# Side-chain swaps in an antibody Fv against a CENP-V/GFA domain protein

A phenylalanine on a strand near the target's N-terminus formed the hub of this site, with light-chain side chains gathered around it. Strand arginines and a valine lay nearby, and loops supplied most of the remaining surface. The target was a CENP-V/GFA domain-containing protein from Pseudomonadota, possibly a single domain of the full protein. All structures and outcomes here were computed, and none was measured.

Target sequence: MLPLPLFGGCACGAVRYRVDAEPEETGYCHCRICQKSNAAPAVPWAVIPLTGFAYVAGELGLWRSSEDGERRFCVKCGTPMEFRVRDGETVGLNIVTLDQPELIEPQCHVWCSAQLAWFDTADDLPRRAEG

Starting Fv: VH: DVQLQESGPSLVKPSQTLSLTCSVTGDSITSFGWSWIRKFPGNRLEYMGFVYSSGRTYYNPSLKSRISITRDTSKNQYYLDLNSVTTEDTATYYCANDLGDYWGQGTLVTVSA VL: DIVLTQSPATLSVTPGNSVSLSCRASQSVYLNLHWYQQKSHESPRLLIKYAQHRGSGIPSRFSGSGSGTDFTLSINSVETEDFGMYFCQQLQGQPFTFGGGTKLEIK

Co-folded model of the target and the binder:
């Protein structure tokens, strides 16, 4: 059981959020747009119901990264915060933006078809070629 | 604007149950979580408990089985019941939202024989 | 419980001067720290949320700083309306405890 609520935010402190619900799913995303938008080989994410997620301080930038996809980031420091499908009921929260990122561990890998050959993790988690 | 107002008795006898109502106007009580906080003589504030927007509750362990927080979404009200009160429960009681930006005016409750 | 220790207990200041109030936590609360002002016979008023963000309608002479265990509320050029009690509250761990308060009074 997670010690809800959990808090997090961007690197500079300008954006803050609160999580009031357990993640529905957690994992690593290896897709190219996650790699580029986060400047990282993979992104650890947690799917949170929007009824249990709220920004509580700061201004978010919005990038429509695909026809249905939206990505929010801190306008001051650029920290990528989350991905969501427009009109969806969940948010894919970047786990490492939590104040205590150790409390939520990724449980799978998705979009492994785009995984960089020089990057791997030491786990036996389930892997999917696509989402 | 969201406004909160506490109501209930100002005097309660020891061993009785203290029952307070927080009436909320200007938004639905399902839009926020809601707290009860009390201030003792001597300016000490104590966080009593909370009801999440989902309806789930949290109670301060210091109050344990004595406290109950409930809500009635049709009346846009939430409630505090504090059982088995003693003179040490004399305080000003506040309702507030979870973000801390809306507070009621406070109601003084004296516990006395 | 996370204990918040506020210092000083009382601070006397001449209007126009600047002051800083301290709140120290017994363990890290990251940025999850609020500051409130409470004047006599009034409800608490949120001044600073999440360590550094002014609440709605709060004058710019109020500012907050710090993270982890050490937090500061600064009031630049204190005005007569600023006298009263100041409390910090942590939101990191339930119960969401308050500090003991600092009384700001006229010198």
């Amino acid at each position: 059981m997670l010690p809800l609520p959990l808090f997090g935010g961007c690197a500079c402190g300008a954006v803050r959020y609160r999580v009031d619900a357990e993640p529905e799913e957690t994992g690593y995303c290896h897709c190219r747009i996650c790699q580029k938008s986060n400047a990282a080989p993979a992104v650890p994410w947690a799917v949170i119901p929007l009824t249990g997620f709220a920004y509580v301080a700061g201004e978010l930038g919005l990038w429509r990264s695909s026809e249905d996809g939206e990505r929010r980031f801190c306008v001051k420091c650029g920290t990528p915060m989350e991905f969501r499908v427009r009109d969806g009921e969940t948010v894919g929260l970047n786990i490492v933006t939590l104040d205590q990122p150790e409390l939520i561990e990724p449980q799978c890998h998705v979009w492994c078809s785009a995984q960089l050959a020089w990057f791997d993790t030491a786990d036996d988690l389930p892997r999917r070629a696509e989402g | 604007d969201v406004q909160l107002q506490e109501s209930g008795p100002s005097l309660v006898k020891p061993s009785q149950t203290l029952s307070l109502t927080c009436s909320v106007t200007g938004d639905s009580i399902t839009s926020f979580g809601w707290s009860w906080i009390r201030k003792f003589p001597g300016n000490r504030l104590e966080y009593m408990g909370f009801v999440y927007s989902s309806g789930r509750t949290y109670y301060n362990p210091s109050l344990k089985s004595r406290i109950s927080i409930t809500r009635d979404t049709s009346k846009n009200q939430y409630y505090l019941d504090l059982n088995s009160v003693t003179t040490e429960d004399t305080a000003t009681y506040y309702c507030a939202n979870d973000l801390g930006d809306y507070w009621g005016q406070g109601t003084l409750v004296t516990v006395s024989a | 419980d996370i204990v918040l220790t506020q210092s000083p207990a009382t601070l006397s200041v001449t209007p126009g001067n600047s002051v800083s109030l301290s709140c120290r936590a017994s363990q890290s609360v990251y940025l999850n720290l609020h500051w409130y002002q409470q004047k006599s016979h009034e409800s608490p008023r949120l001044l600073i949320k999440y360590a550094q963000h002014r609440g709605s309608g709060i004058p710019s002479r109020f500012s907050g700083s710090g993270s982890g265990t050490d937090f500061t509320l600064s009031i630049n050029s204190v005005e007569t309306e600023d006298f009263g009690m100041y409390f910090c509250q942590q939101l990191q761990g339930q119960p969401f405890t308050f500090g003991g308060g600092t009384k700001l009074e006229i010198k």

Residues were numbered sequentially along each chain, without a standard antibody scheme. At the outset, light-chain Asn32, Tyr50 and Leu91 packed on target Phe7. Light-chain Asn32 also hydrogen-bonded to target Arg16 and Asp99, while heavy-chain Asp98 formed a salt bridge with target Arg18. Each variant was built on, and compared with, the best design up to that point, called the parent sequence.

## Heavy-chain Tyr52Asn/light-chain His53Asn

Together, heavy-chain Tyr52Asn in CDR-H2 and light-chain His53Asn in CDR-L2 were predicted to strengthen binding. Heavy-chain Tyr52 had hydrogen-bonded to the backbone of target Leu4, whereas the shorter asparagine made no lasting contact. Light-chain His53 had hydrogen-bonded to the backbone of target Gly13 and Ala14 and packed on Ala14 and Ala57. Its replacement kept only the packing on Ala57.

Next door, light-chain Gln52 moved its backbone hydrogen bond from target Gly13 to Cys12 and settled against Gly13. The lost contacts did not explain the improvement, and neither swap could be credited alone. Both entered the parent sequence.

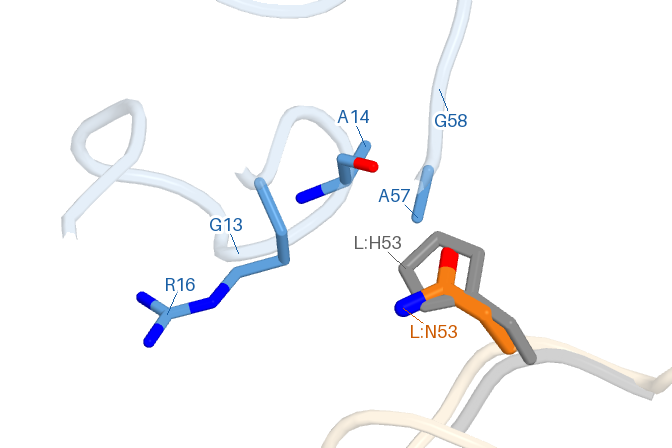
Light-chain His53Asn near target Gly13, Ala14 and Ala57, with the old side chain in gray, the new one in orange and target residues in blue. Each close-up shows one of several predicted models, with close polar atoms joined by dashes; the description keeps to bonds found in a majority of the models.

## Light-chain Tyr30Arg

Predicted binding was much weaker with light-chain Tyr30Arg in CDR-L1. The tyrosine had rested against the target loop residues Asp99 and Gln100. With arginine, the Fv could not be placed reliably on the target, so no new contacts could be read. An arginine might seem a natural partner for an aspartate, but this loop may have needed the flat, rigid face of a ring. Tyrosine was kept.

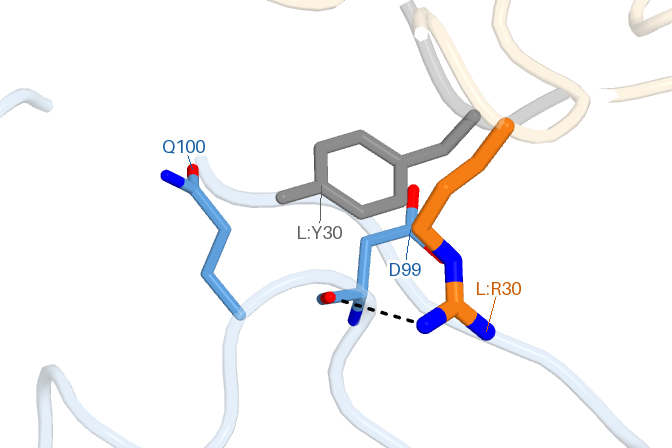
Light-chain Tyr30Arg beside target Asp99 and Gln100.

## Heavy-chain Arg56Trp

Heavy-chain Arg56Trp in CDR-H2 left predicted binding essentially unchanged. The arginine had only grazed target Leu4, and the tryptophan found no steady partner. Elsewhere, heavy-chain Leu99 gained packing on target Val56. In this parent sequence the arginine apparently had little to lose, and the swap was not adopted.

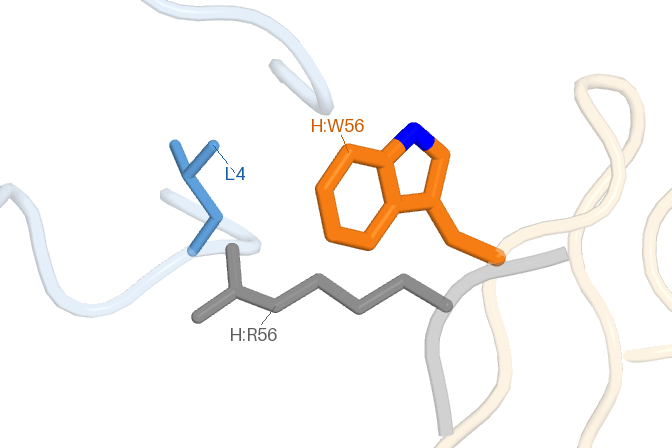
Heavy-chain Arg56Trp near target Leu4.

## Heavy-chain Leu99Glu

The CDR-H3 swap heavy-chain Leu99Glu was predicted to stabilize the complex. Leucine had made only glancing contact with target Arg18 and Val56. Glutamate formed a salt bridge with Arg18 and packed on Val56. It probably suited this mixed surface because its carboxylate could meet the positive charge while its methylene groups lay against the valine. The swap was carried forward.

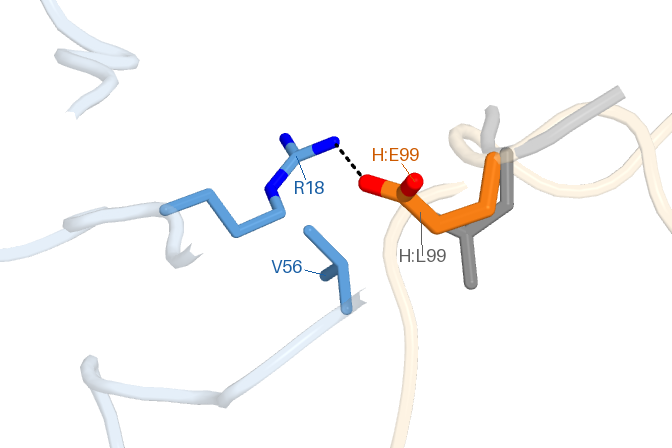
Heavy-chain Leu99Glu with target Arg18 and Val56.

## Heavy-chain Ser54Glu

Heavy-chain Ser54Glu in CDR-H2 made no appreciable difference to predicted binding. Serine had no persistent contact with the target, and the longer glutamate reached a hydrogen bond with target Thr51. Such a bond may return little more than the cost of displacing water and ordering a flexible side chain. The parent sequence retained serine.

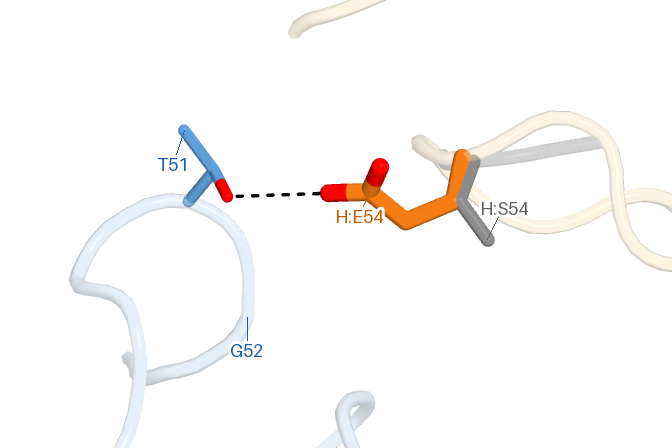
Heavy-chain Ser54Glu near target Thr51 and Gly52.

## Light-chain Leu31Ile

Light-chain Leu31Ile in CDR-L1 was predicted to weaken binding sharply. Both isomers packed on target Arg16, so the contacts did not account for the drop. Isoleucine branches closer to the backbone, which may have strained a loop that also carried light-chain Tyr30 and Asn32. Leucine stayed.

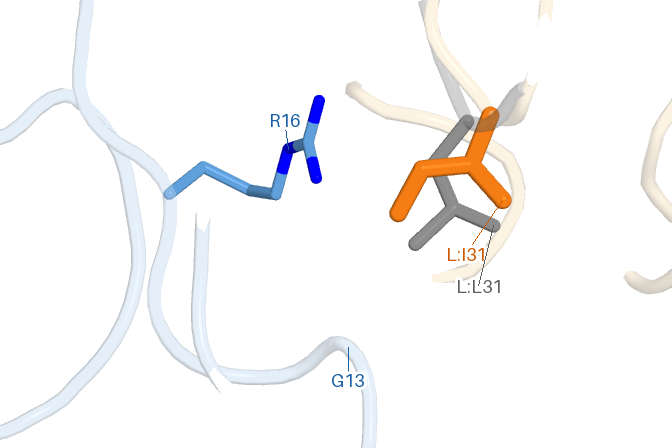
Light-chain Leu31Ile beside target Gly13 and Arg16.

## Light-chain Lys49Trp

A large destabilization was predicted for light-chain Lys49Trp, a framework swap just before CDR-L2. Lysine had hydrogen-bonded to the backbone of target Val56, which tryptophan merely brushed. Heavy-chain Glu99 also lost its packing on that valine, and light-chain Gln52 lost its contacts with target Cys12 and Gly13. A slender donor could reach the backbone here, whereas the bulky ring probably disturbed the surrounding fit. The variant was set aside.

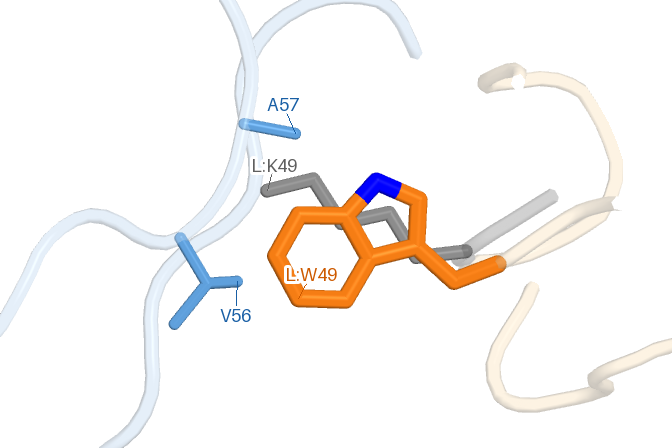
Light-chain Lys49Trp next to target Val56 and Ala57.

## Light-chain Gln92Thr

With light-chain Gln92Thr in CDR-L3, predicted binding was stronger. Glutamine had hydrogen-bonded to target Gln100, and threonine hardly reached it. Light-chain Gln52 also gave up its contacts with target Cys12 and Gly13.

The gains appeared on the other chain, where heavy-chain Phe50 packed on target Pro5 and heavy-chain Arg56 formed a salt bridge with target Glu22. The shorter side chain may have let the Fv settle in a slightly different orientation. This variant became the parent sequence.

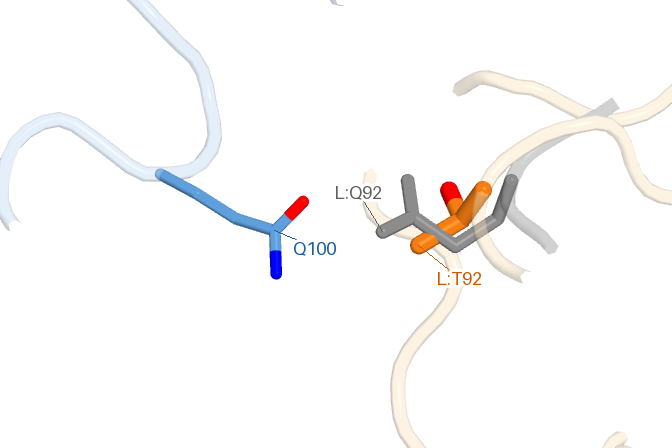
Light-chain Gln92Thr beside target Gln100.

## Light-chain Gln94Ile

Light-chain Gln94Ile, also in CDR-L3, was predicted to destabilize the complex. The glutamine had hydrogen-bonded to the backbone of target Leu4, while isoleucine lay only loosely against Leu4 and Pro5. Heavy-chain Arg56 lost its hydrogen bond to the backbone of target Leu2, its packing on Leu4 and its salt bridge with Glu22. Despite its hydrophobic side chains, the target's N-terminal stretch seemed to need a polar partner to hold its backbone. Glutamine was retained.

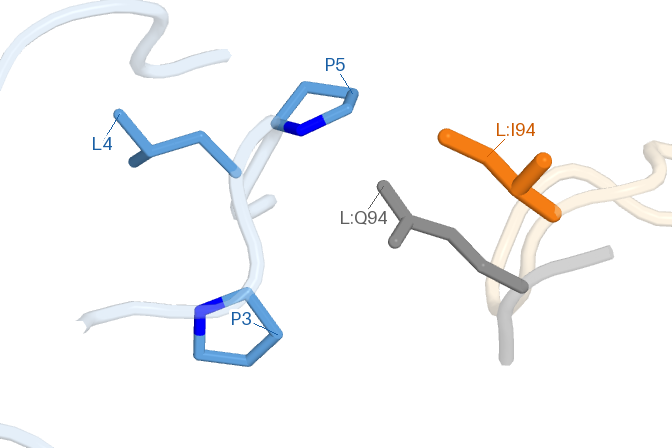
Light-chain Gln94Ile alongside target Pro3, Leu4 and Pro5.

## Light-chain Thr92Leu

Predicted binding became far weaker with light-chain Thr92Leu. Both side chains made only marginal contact with target Gln100, and the visible loss was remote: heavy-chain Asp98 no longer packed on target Arg18. The contacts explained little of so large an effect. Since threonine had outperformed both glutamine and leucine, the position may have favored a compact, polar residue. Threonine remained.

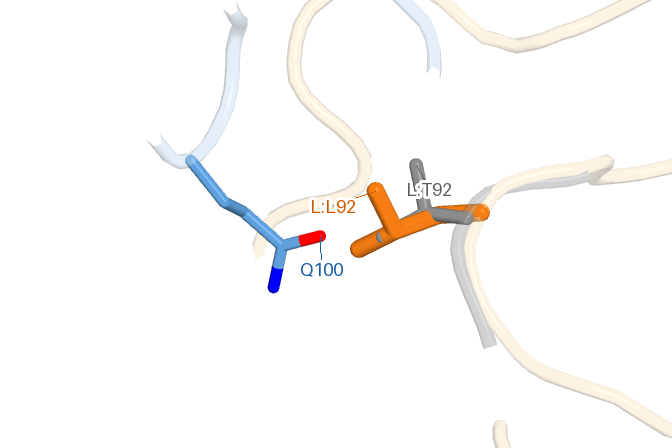
Light-chain Thr92Leu near target Gln100.

## Heavy-chain Arg56Tyr

Heavy-chain Arg56Tyr was predicted to weaken binding. In this parent sequence, the arginine bonded to the backbone of target Leu2, packed on Leu4 and paired with Glu22. Tyrosine held none of these contacts. Tryptophan had been tolerated earlier, when the arginine was scarcely engaged, so the cost of an aromatic here probably depended on the surrounding design. Arginine was kept.

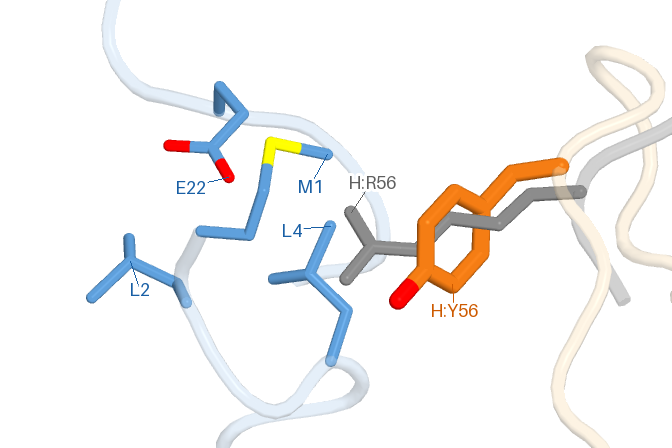
Heavy-chain Arg56Tyr with target Met1, Leu2, Leu4 and Glu22.

## Light-chain Asn53Arg

Light-chain Asn53Arg in CDR-L2 was predicted to destabilize the complex greatly. Arginine packed on target Ala57, as asparagine had. However, heavy-chain Asp98 lost its packing on target Arg18, and heavy-chain Glu99 and light-chain Lys49 lost their contacts with target Val56. The long, positive side chain may have crowded this strand or been repelled by nearby positive groups. The parent sequence kept asparagine.

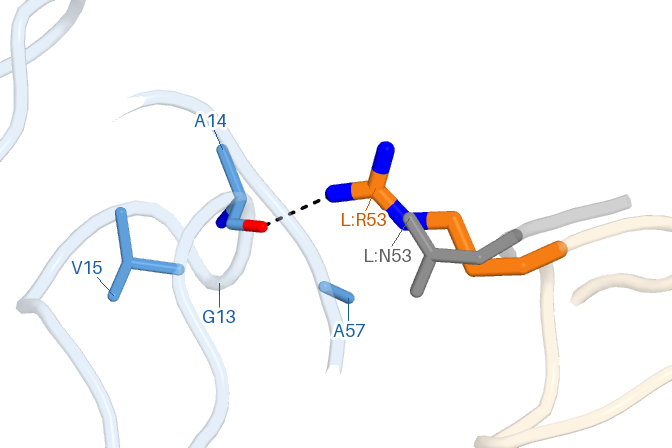
Light-chain Asn53Arg near target Gly13, Ala14, Val15 and Ala57.

## Light-chain Tyr30Arg/Asn32Phe

Combining light-chain Tyr30Arg and Asn32Phe in CDR-L1 gave much weaker predicted binding. Tyrosine had packed on target Asp99 and Gln100, and asparagine had packed on target Phe7 while hydrogen-bonding to Arg16 and Asp99. The variant had no dependable binding arrangement from which to read contacts. Phenylalanine could not have supplied those side-chain hydrogen bonds, but Tyr30Arg alone had already produced a similar result, so the effect of Asn32Phe remained unknown. Neither swap was adopted.

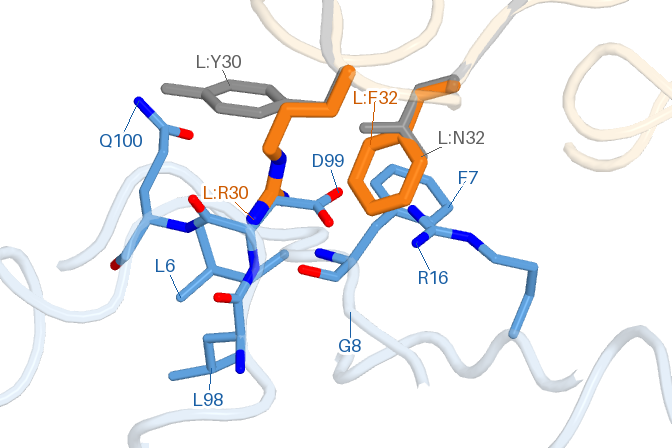
Light-chain Tyr30Arg/Asn32Phe, overlaid on the earlier design's pose, with target Phe7, Arg16, Asp99 and Gln100.

## Heavy-chain Glu99Asp

Predicted binding was weaker after heavy-chain Glu99Asp in CDR-H3. Aspartate preserved the salt bridge with target Arg18 but, being one methylene shorter, lost the packing on target Val56. Together with the earlier leucine, this suggested that the position benefited from both charge and reach. Glutamate stayed.

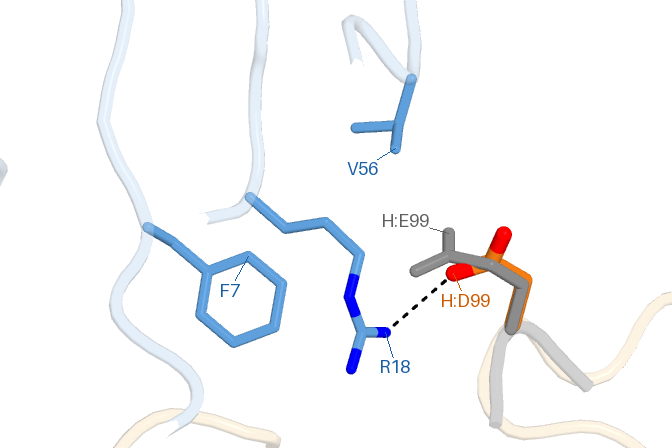
Heavy-chain Glu99Asp near target Phe7, Arg18 and Val56.

## The resulting Fv

The best design overall was the variant that introduced light-chain Gln92Thr. It carried heavy-chain Tyr52Asn/Leu99Glu and light-chain His53Asn/Gln92Thr. Its interface was modelled with confidence, and its predicted binding was far stronger than that of the starting Fv.

Final Fv: VH: DVQLQESGPSLVKPSQTLSLTCSVTGDSITSFGWSWIRKFPGNRLEYMGFVNSSGRTYYNPSLKSRISITRDTSKNQYYLDLNSVTTEDTATYYCANDEGDYWGQGTLVTVSA VL: DIVLTQSPATLSVTPGNSVSLSCRASQSVYLNLHWYQQKSHESPRLLIKYAQNRGSGIPSRFSGSGSGTDFTLSINSVETEDFGMYFCQQLTGQPFTFGGGTKLEIK

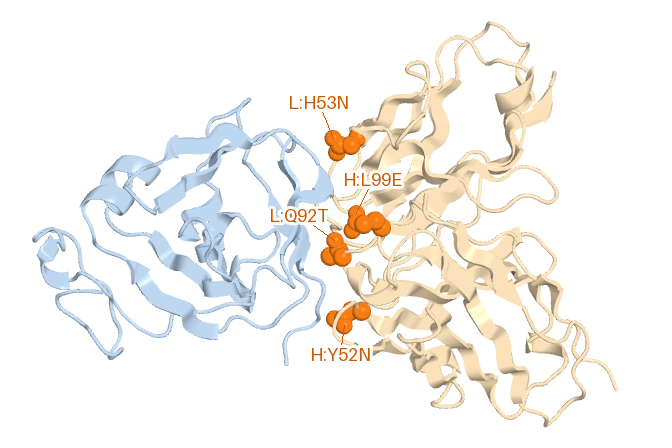
The whole final complex, with the target in pale blue, the Fv in pale orange and the side chains that differ from the start as orange spheres.

## What the predictions favored at this site

The predictions favored a light chain that packed around the target's strands. Light-chain Asn32, Tyr50 and Leu91 covered target Phe7, although none was varied alone. Around them, the preferred light-chain residues were tyrosine at 30 against target Asp99 and Gln100, leucine at 31 against target Arg16, a slender donor at 49 for the backbone of target Val56, and modest polar side chains at 53 and 92.

Target Arg18 was best met by heavy-chain Asp98 together with a glutamate at 99, long enough to pack on target Val56 as well. At the target's N-terminal stretch, the predictions favored polar partners for the backbone: light-chain Gln94 and heavy-chain Arg56, the latter also pairing with target Glu22.

The swaps to avoid, by these predictions, were arginine at light-chain 30 or 53, isoleucine at light-chain 31, leucine at light-chain 92, a shorter acid at heavy-chain 99, and hydrophobic or aromatic replacements for light-chain Lys49, light-chain Gln94 or an engaged heavy-chain Arg56.